The target was a bacterial TfoX C-terminal domain-containing protein.

Target sequence: MKQNRKLIELRNIGKKIAVRLNEVGIFSENELRVIGPAEAHRMIKKKYANEVLPVCYYLYSFEGALKDKHWNEIDENRKRELRNQIS

Starting nanobody, numbered sequentially rather than by an antibody scheme: QVQLVESGGGSAQPGGSLRLSCAVSGSTSGIKSAGWFRQAPGKQRELVARIPRVGGGANYADSVKGRFTISRDNGWNTVYLQSNSLKPEDSAVYYCNVMLEPPGSKYIDDYWGQGTQVTVSS

In silico complex, binder last:
Amino acid sequence: MKQNRKLIELRNIGKKIAVRLNEVGIFSENELRVIGPAEAHRMIKKKYANEVLPVCYYLYSFEGALKDKHWNEIDENRKRELRNQIS
Amino acid sequence: QVQLVESGGGSAQPGGSLRLSCAVSGSTSGIKSAGWFRQAPGKQRELVARIPRVGGGANYADSVKGRFTISRDNGWNTVYLQSNSLKPEDSAVYYCNVMLEPPGSKYIDDYWGQGTQVTVSS
């Protein structure tokens, strides 16, 4: 059985971001994978509509977390695809 | 560790209601969230509703919003799904899920019931 990591154990995901993921119903690696990085970003933005959410700390970080990569190691074509999914 | 037993399934007419219950035995102090999932024949298991222990309110699949309500007692010994305005598309096996977050572990422990059948006549 594939093990399901706590969010805080994922690369790029610190305490603040983990709390914000929890607030929108995402509590584990598997849930983040099922929801996907773009939808997770949109859900948090909806709740925090009055804040600027930098894509490097949210969208790209979620992608990197699922791929075990630092967010700045995501290739530019993929970054563009991700941004298009939240526009 | 916990054990989960679903009940309350059965047959319903379109527009009817069923109340599903999930009895949770064992230590409930580590529960981070509880939820209901469903699986129709030939389809993947999908989230229906989830309720966290701490923070935000319940989350629902778009297909059940406004019709289904998840709730639980204060001790997390029972988790409910009130299923109103039932449609034939709601026919599935419904599974209770509980997530535990053990201290000192990198991992979430997921627990599942054996499921209860809901059948809505067409």

All structures and binding effects described here were predicted by computation, not measured at the bench.

## Round 1: Ser33

The first mutation put lysine in place of Ser33, a CDR1 residue that only grazed the target's Phe27. The variant was predicted to bind better and became the running best. Lys33 lay against Phe27 and formed a salt bridge with target Glu31, although the binder's Arg50 lost contact with Phe27 and its Asp110 lost a hydrogen bond to target Asn4. Lysine probably suited this spot because its hydrocarbon stem could cover the ring while its charged tip reached the acid.

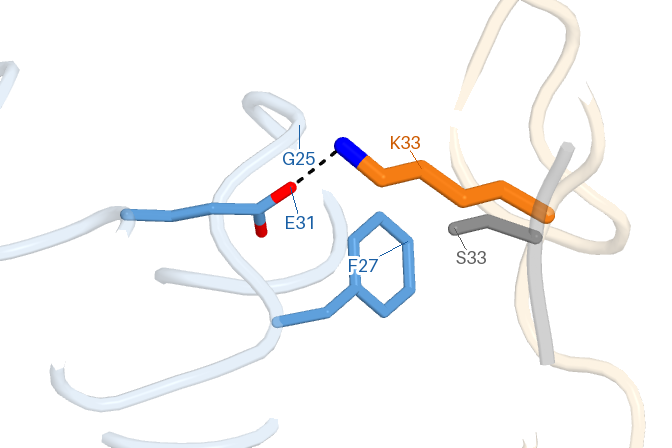
Lysine (orange) in place of Ser33 (gray), with target residues Gly25, Phe27 and Glu31 in blue. Each close-up shows one of several predicted models, with close polar atoms joined by dashes; the text counts only contacts that most of the models share.

## Round 2: Tyr107

In CDR3, lysine went in place of Tyr107, which rested on the target's Gln3, Asn4 and Arg5. The predicted loss was large, and tyrosine stayed. No reliable pose emerged, but trading a broad ring for a flexible, positively charged chain beside Arg5 could have both removed packing and added repulsion.

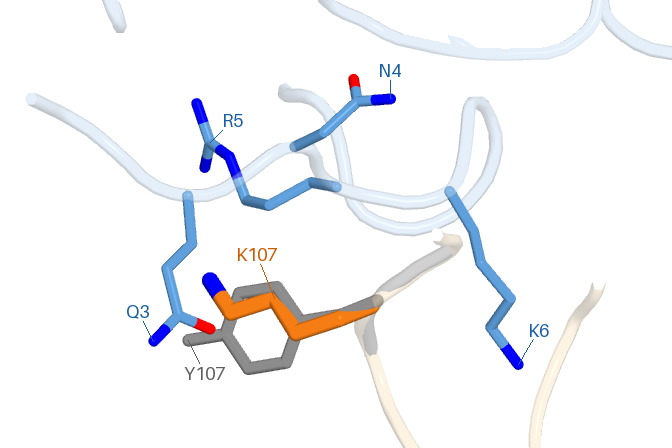
Lysine in place of Tyr107, with target Gln3, Asn4, Arg5 and Lys6.

## Round 3: Ser29 and Gly56

This round combined aspartate in place of Ser29 in CDR1 with phenylalanine in place of Gly56 in CDR2. Neither original residue touched the target consistently. Predicted binding was essentially unchanged, so neither mutation was kept. Asp29 found no steady partner, while Phe56 settled against target Glu23 and Lys47, so added contact did not translate into an advantage for the pair.

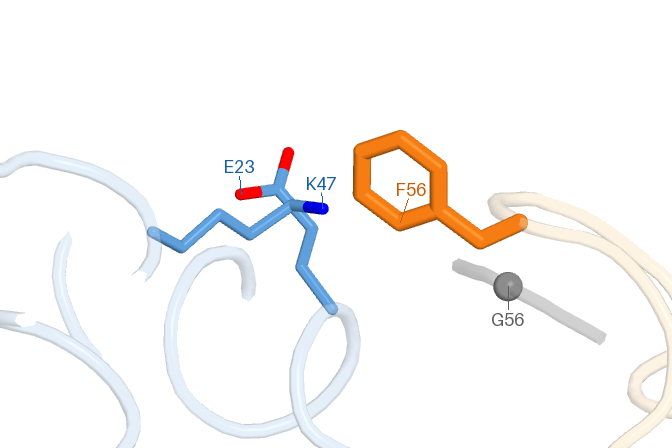
Phenylalanine in place of Gly56, with target Glu23 and Lys47.

## Round 4: Glu101

Aspartate in place of Glu101 shortened a CDR3 side chain that lay against the target's Lys6. The modelled interaction got weaker, and the running best stood. Asp101 still touched Lys6 and even formed a salt bridge with it, so the contacts did not explain the loss.

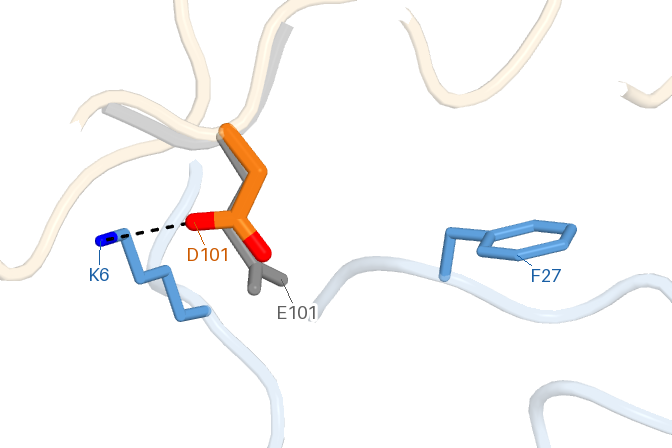
Aspartate in place of Glu101, with target Lys6 and Phe27.

## Round 5: Val54 and Lys106

Threonine in place of Val54 came together with glutamate in place of Lys106. In CDR2, Val54 merely brushed target Phe27; in CDR3, Lys106 leaned on target Glu9 and shared a backbone-to-backbone hydrogen bond with target Lys6. The pair was computed to be strongly unfavorable and was dropped. The complex could not be modelled with confidence. Repulsion between Glu106 and Glu9 was a plausible cause, though this round alone could not separate the two mutations.

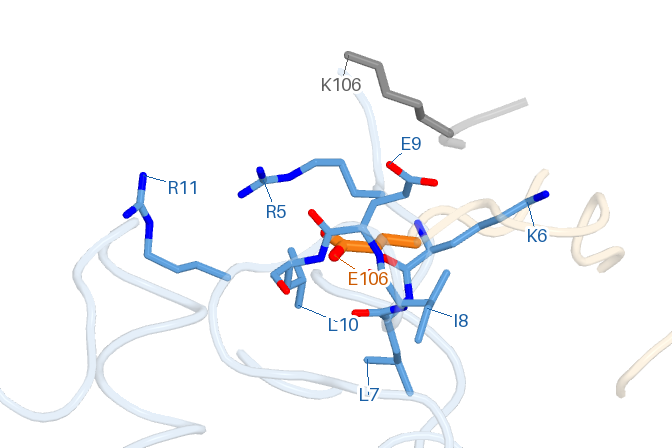
Glutamate in place of Lys106, overlaid on the earlier design's pose, with the target stretch from Arg5 to Arg11.

## Round 6: Lys32 and Glu101

Phenylalanine in place of Lys32, a CDR1 residue resting on target Phe27, was paired with aspartate in place of Glu101, which touched target Lys6. This variant was predicted to bind far worse and was discarded. It gave no dependable pose. Asp101 had already been unfavorable alone, and the larger loss here suggested that Phe32 added harm, despite the prospect of two aromatic rings meeting.

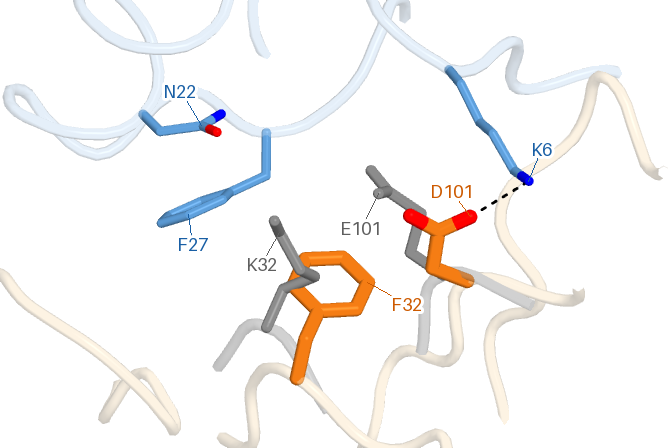
Phenylalanine in place of Lys32 and aspartate in place of Glu101, with target Lys6, Asn22 and Phe27.

## Round 7: Lys32

Alanine in place of Lys32 trimmed the side chain lying on target Phe27 to a methyl group. The mutation was expected to reduce affinity and was not kept. Ala32 had no lasting contact, and the binder shifted. Its Arg50 regained Phe27, but Lys33 lost the salt bridge to target Glu31 and Glu101 came away from target Lys6. The long side chain of Lys32 apparently helped seat the whole nanobody.

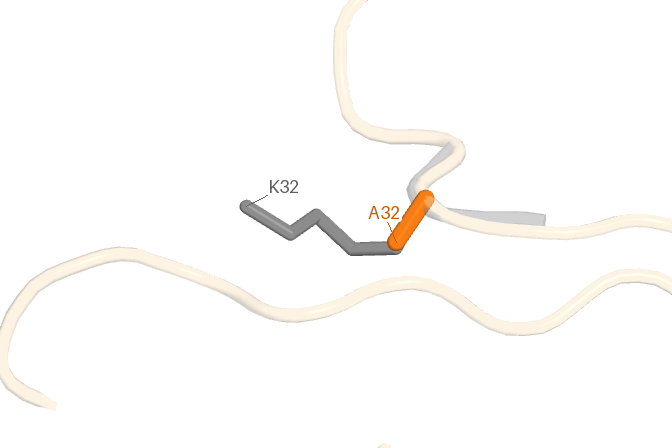
Alanine in place of Lys32, with the old binder overlaid on the new pose and no target residue near enough to draw.

## Round 8: Tyr107

Leucine went in place of Tyr107, the ring spanning target Gln3, Asn4 and Arg5. The result was a predicted loss, leaving the running best unchanged. Leu107 reached Gln3 and Arg5 but no longer Asn4. A smaller, branched hydrophobe seemed to do only part of the flat ring's job, though it was tolerated better than lysine.

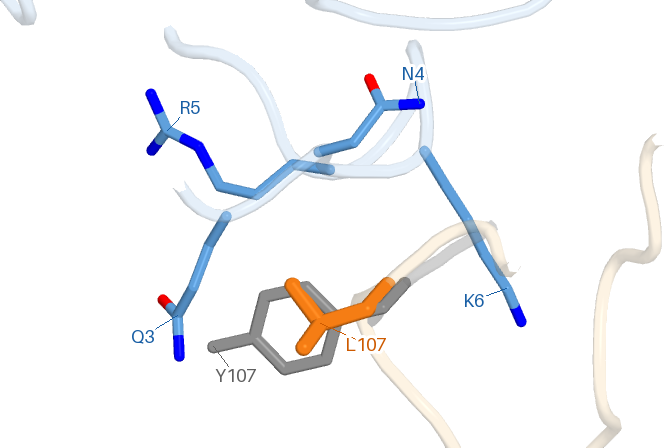
Leucine in place of Tyr107, with target Gln3, Asn4, Arg5 and Lys6.

## Round 9: Lys106

Arginine in place of Lys106 preserved the charge of a residue that touched target Glu9 and bonded to the backbone of target Lys6. Computed binding stayed about level, and lysine was retained. Arg106 kept both contacts and added a salt bridge to Glu9, but it also came close to the target's Arg5. The attraction and repulsion may have cancelled.

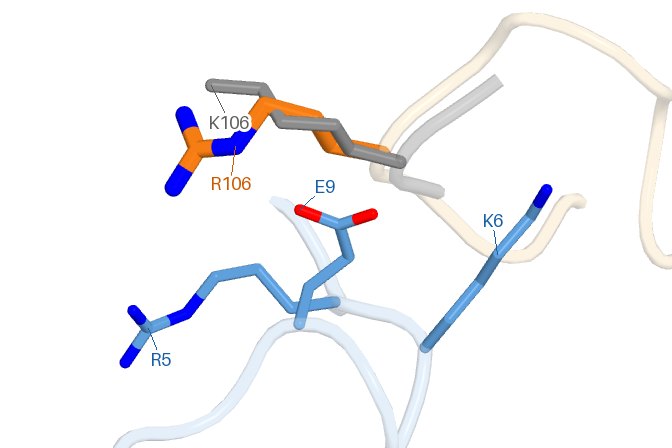
Arginine in place of Lys106, with target Arg5, Lys6 and Glu9.

## Round 10: Lys106

Glutamate in place of Lys106 was now tried alone, reversing the charge next to target Lys6 and Glu9. The modelled interaction got much weaker, and the mutation was rejected. No trustworthy pose was found, but this change was evidently enough to produce a loss like that in round 5. With lysine and arginine both tolerated, repulsion from Glu9 was the likeliest reason.

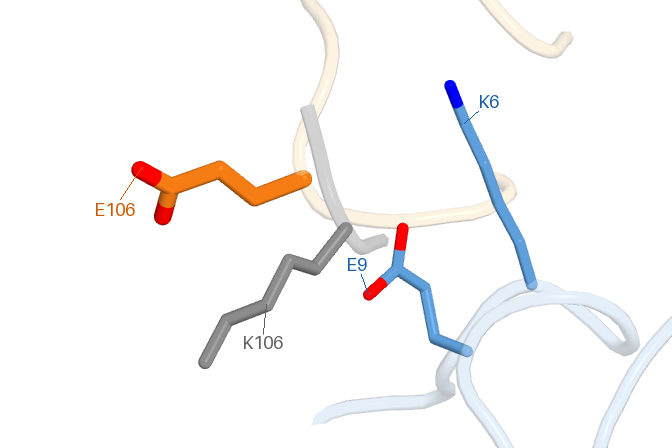
Glutamate in place of Lys106, overlaid on the earlier design's pose, with target Lys6 and Glu9.

## Round 11: Ser105

Aspartate went in place of Ser105, whose backbone in CDR3 hydrogen-bonded to target Lys6. This was expected to reduce affinity sharply, so serine stayed. The pose was too uncertain to reveal why. An acid near a lysine might look attractive, but the original bond used the main chain, and aspartate may have disturbed the loop shape that presented it.

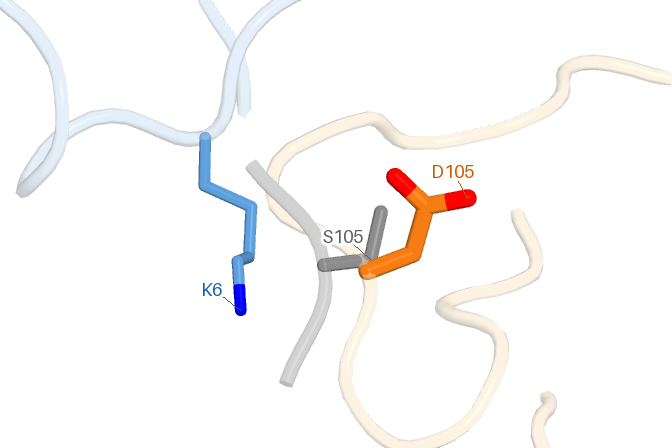
Aspartate in place of Ser105, with target Lys6.

## Round 12: Lys32 and Pro52

Arginine in place of Lys32 and glycine in place of Pro52, in CDR2, changed two residues that sat against target Phe27. Together they were computed to be unfavorable, and neither was carried forward. Arg32 instead hydrogen-bonded to target Asn22, while Gly52 made no stable contact. Uncovering Phe27 probably cost more than the new bond returned, though each mutation's share remained unknown.

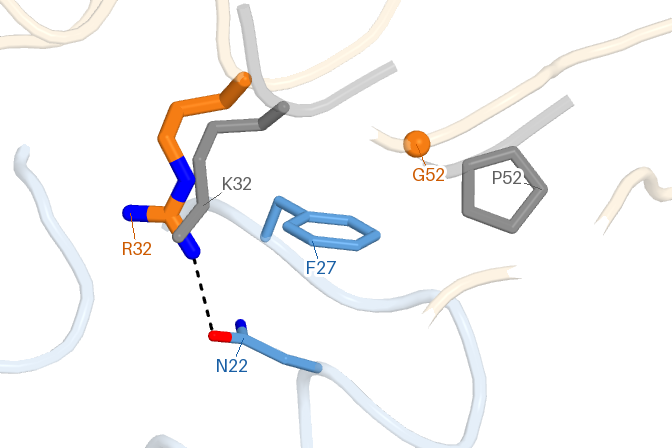
Arginine in place of Lys32 and glycine in place of Pro52, with target Asn22 and Phe27.

## Round 13: Pro52 and Tyr107

Glutamate in place of Pro52, on target Phe27, accompanied leucine in place of Tyr107, on target Gln3, Asn4 and Arg5. The variant was predicted to bind worse and was set aside. Glu52 had no steady partner, and Leu107 held only Arg5.

The pose moved, bringing the binder's Arg45, Leu47 and Arg50 onto target Val34, Gly25 and Phe27, respectively. Meanwhile, Lys33 lost its bridge to target Glu31, and Glu101 and Pro102 let go of target Lys6. The new contacts apparently did not make up for the old ones. Since Leu107 was unfavorable alone, the contribution of Glu52 was unclear.

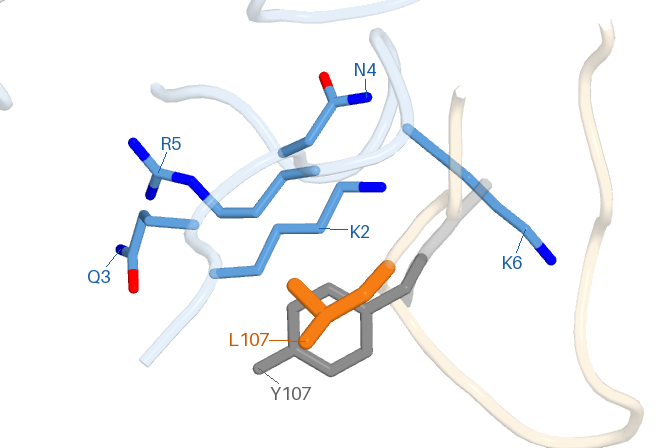
Leucine in place of Tyr107, with the target stretch from Lys2 to Lys6.

## Round 14: Gly55

Tyrosine went in place of Gly55, a CDR2 residue in glancing contact with target Asn22 and Glu23. The mutation was expected to enhance affinity and joined Lys33 in the running best. Tyr55 lay across Val19, Asn22 and Glu23 on a target helix. Its ring likely covered surface that glycine had left open, including the nonpolar valine, while its hydroxyl suited the polar surroundings.

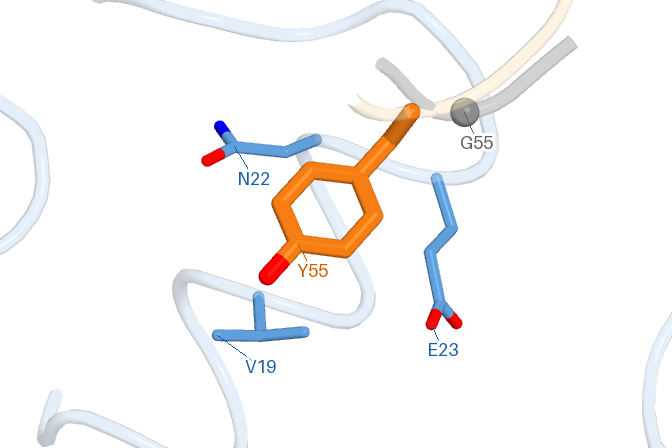
Tyrosine in place of Gly55, with target Val19, Asn22 and Glu23.

## Round 15: Ala58 and Pro103

Threonine in place of Ala58 in CDR2 was combined with valine in place of Pro103 in CDR3. Ala58 had no regular target contact, and Pro103 only skimmed target Lys6. The pair gave a predicted gain, and both entered the running best. Neither new residue touched the target consistently, so the contacts offered no explanation. An effect on loop shape was possible, but neither mutation could be credited individually.

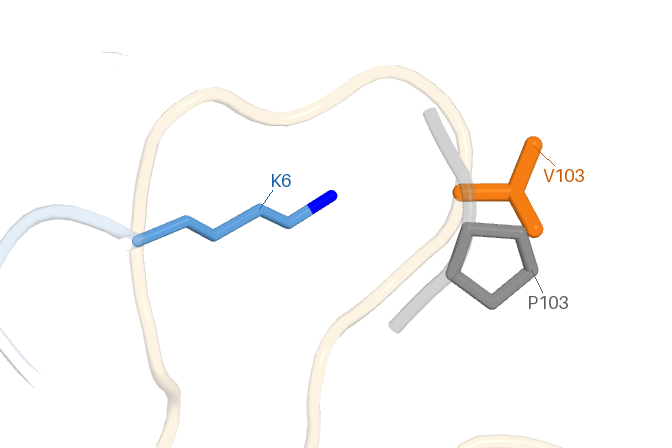
Valine in place of Pro103, with target Lys6.

## Round 16: Lys33 and Tyr107

Serine in place of Lys33 restored the starting residue where lysine met target Phe27 and Glu31, while tryptophan in place of Tyr107 enlarged the ring on target Gln3, Asn4 and Arg5. The modelled interaction became far weaker, and the running best stood. Ser33 had no steady contact and Trp107 missed Asn4, although the binder's Arg50 gained a salt bridge to Glu31 and its Ile108 reached target Ser28. Given round 1, removing Lys33 probably contributed, but tryptophan's own effect was not isolated.

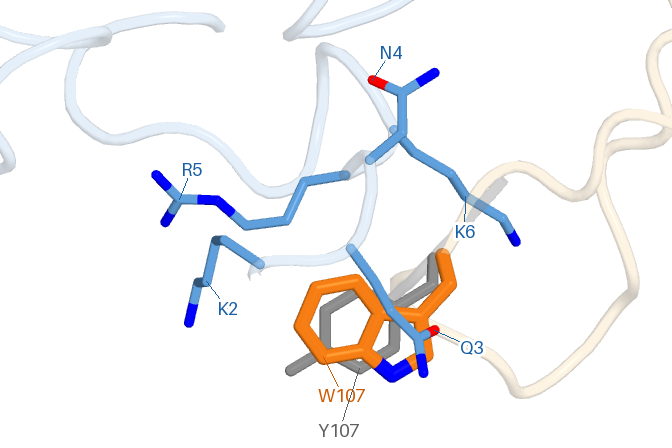
Tryptophan in place of Tyr107, with the target stretch from Lys2 to Lys6.

## Round 17: Pro52

Valine went in place of Pro52, which rested on target Phe27. The predicted loss was large, and proline stayed. Val52 still touched Phe27, so the contacts did not account for the result. Proline's ring restricts the backbone and may have held CDR2 in a useful shape, consistent with the losses in the variants carrying glycine or glutamate here.

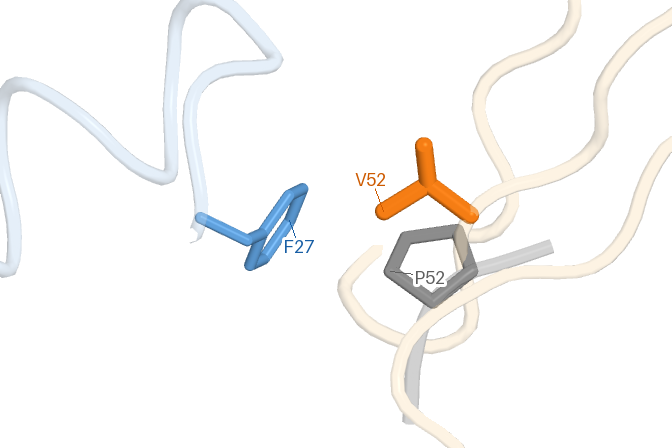
Valine in place of Pro52, with target Phe27.

## The best design and what the predictions favored

The overall best came from round 15, with lysine in place of Ser33, tyrosine in place of Gly55, threonine in place of Ala58 and valine in place of Pro103. It was predicted to bind far better than the starting nanobody, with a confidently modelled interface.

Final sequence: QVQLVESGGGSAQPGGSLRLSCAVSGSTSGIKKAGWFRQAPGKQRELVARIPRVYGGTNYADSVKGRFTISRDNGWNTVYLQSNSLKPEDSAVYYCNVMLEPVGSKYIDDYWGQGTQVTVSS

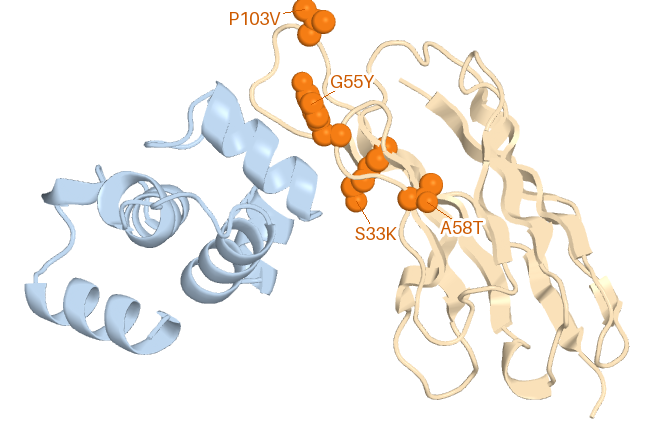
The whole final complex, with the target in pale blue, the binder in pale orange and the side chains that differ from the start as orange spheres.

The predictions favored a binder that surrounded target Phe27 with Lys32, Lys33, Pro52 and Met99. Both lysines offered a long stem for packing and a polar tip, with Lys32 reaching target Asn22 and Lys33 pairing with target Glu31. Tyrosine at binder position 55 extended this patch onto the neighboring helix.

Along the target's N-terminal loop, the favored CDR3 made backbone hydrogen bonds from Pro102, Ser105 and Lys106 to target Lys6, and from Ile108 to target Asn4. Its preferred side chains were glutamate at 101, serine at 105, a positive charge at 106 beside target Glu9, and tyrosine at 107.

The predictions argued against acids at binder positions 105 and 106, shortening Lys32 or Glu101, replacing Pro52, and giving up the ring at 107. They also gave little reason to chase salt bridges alone, since the one that accompanied a predicted gain came with added packing on target Phe27.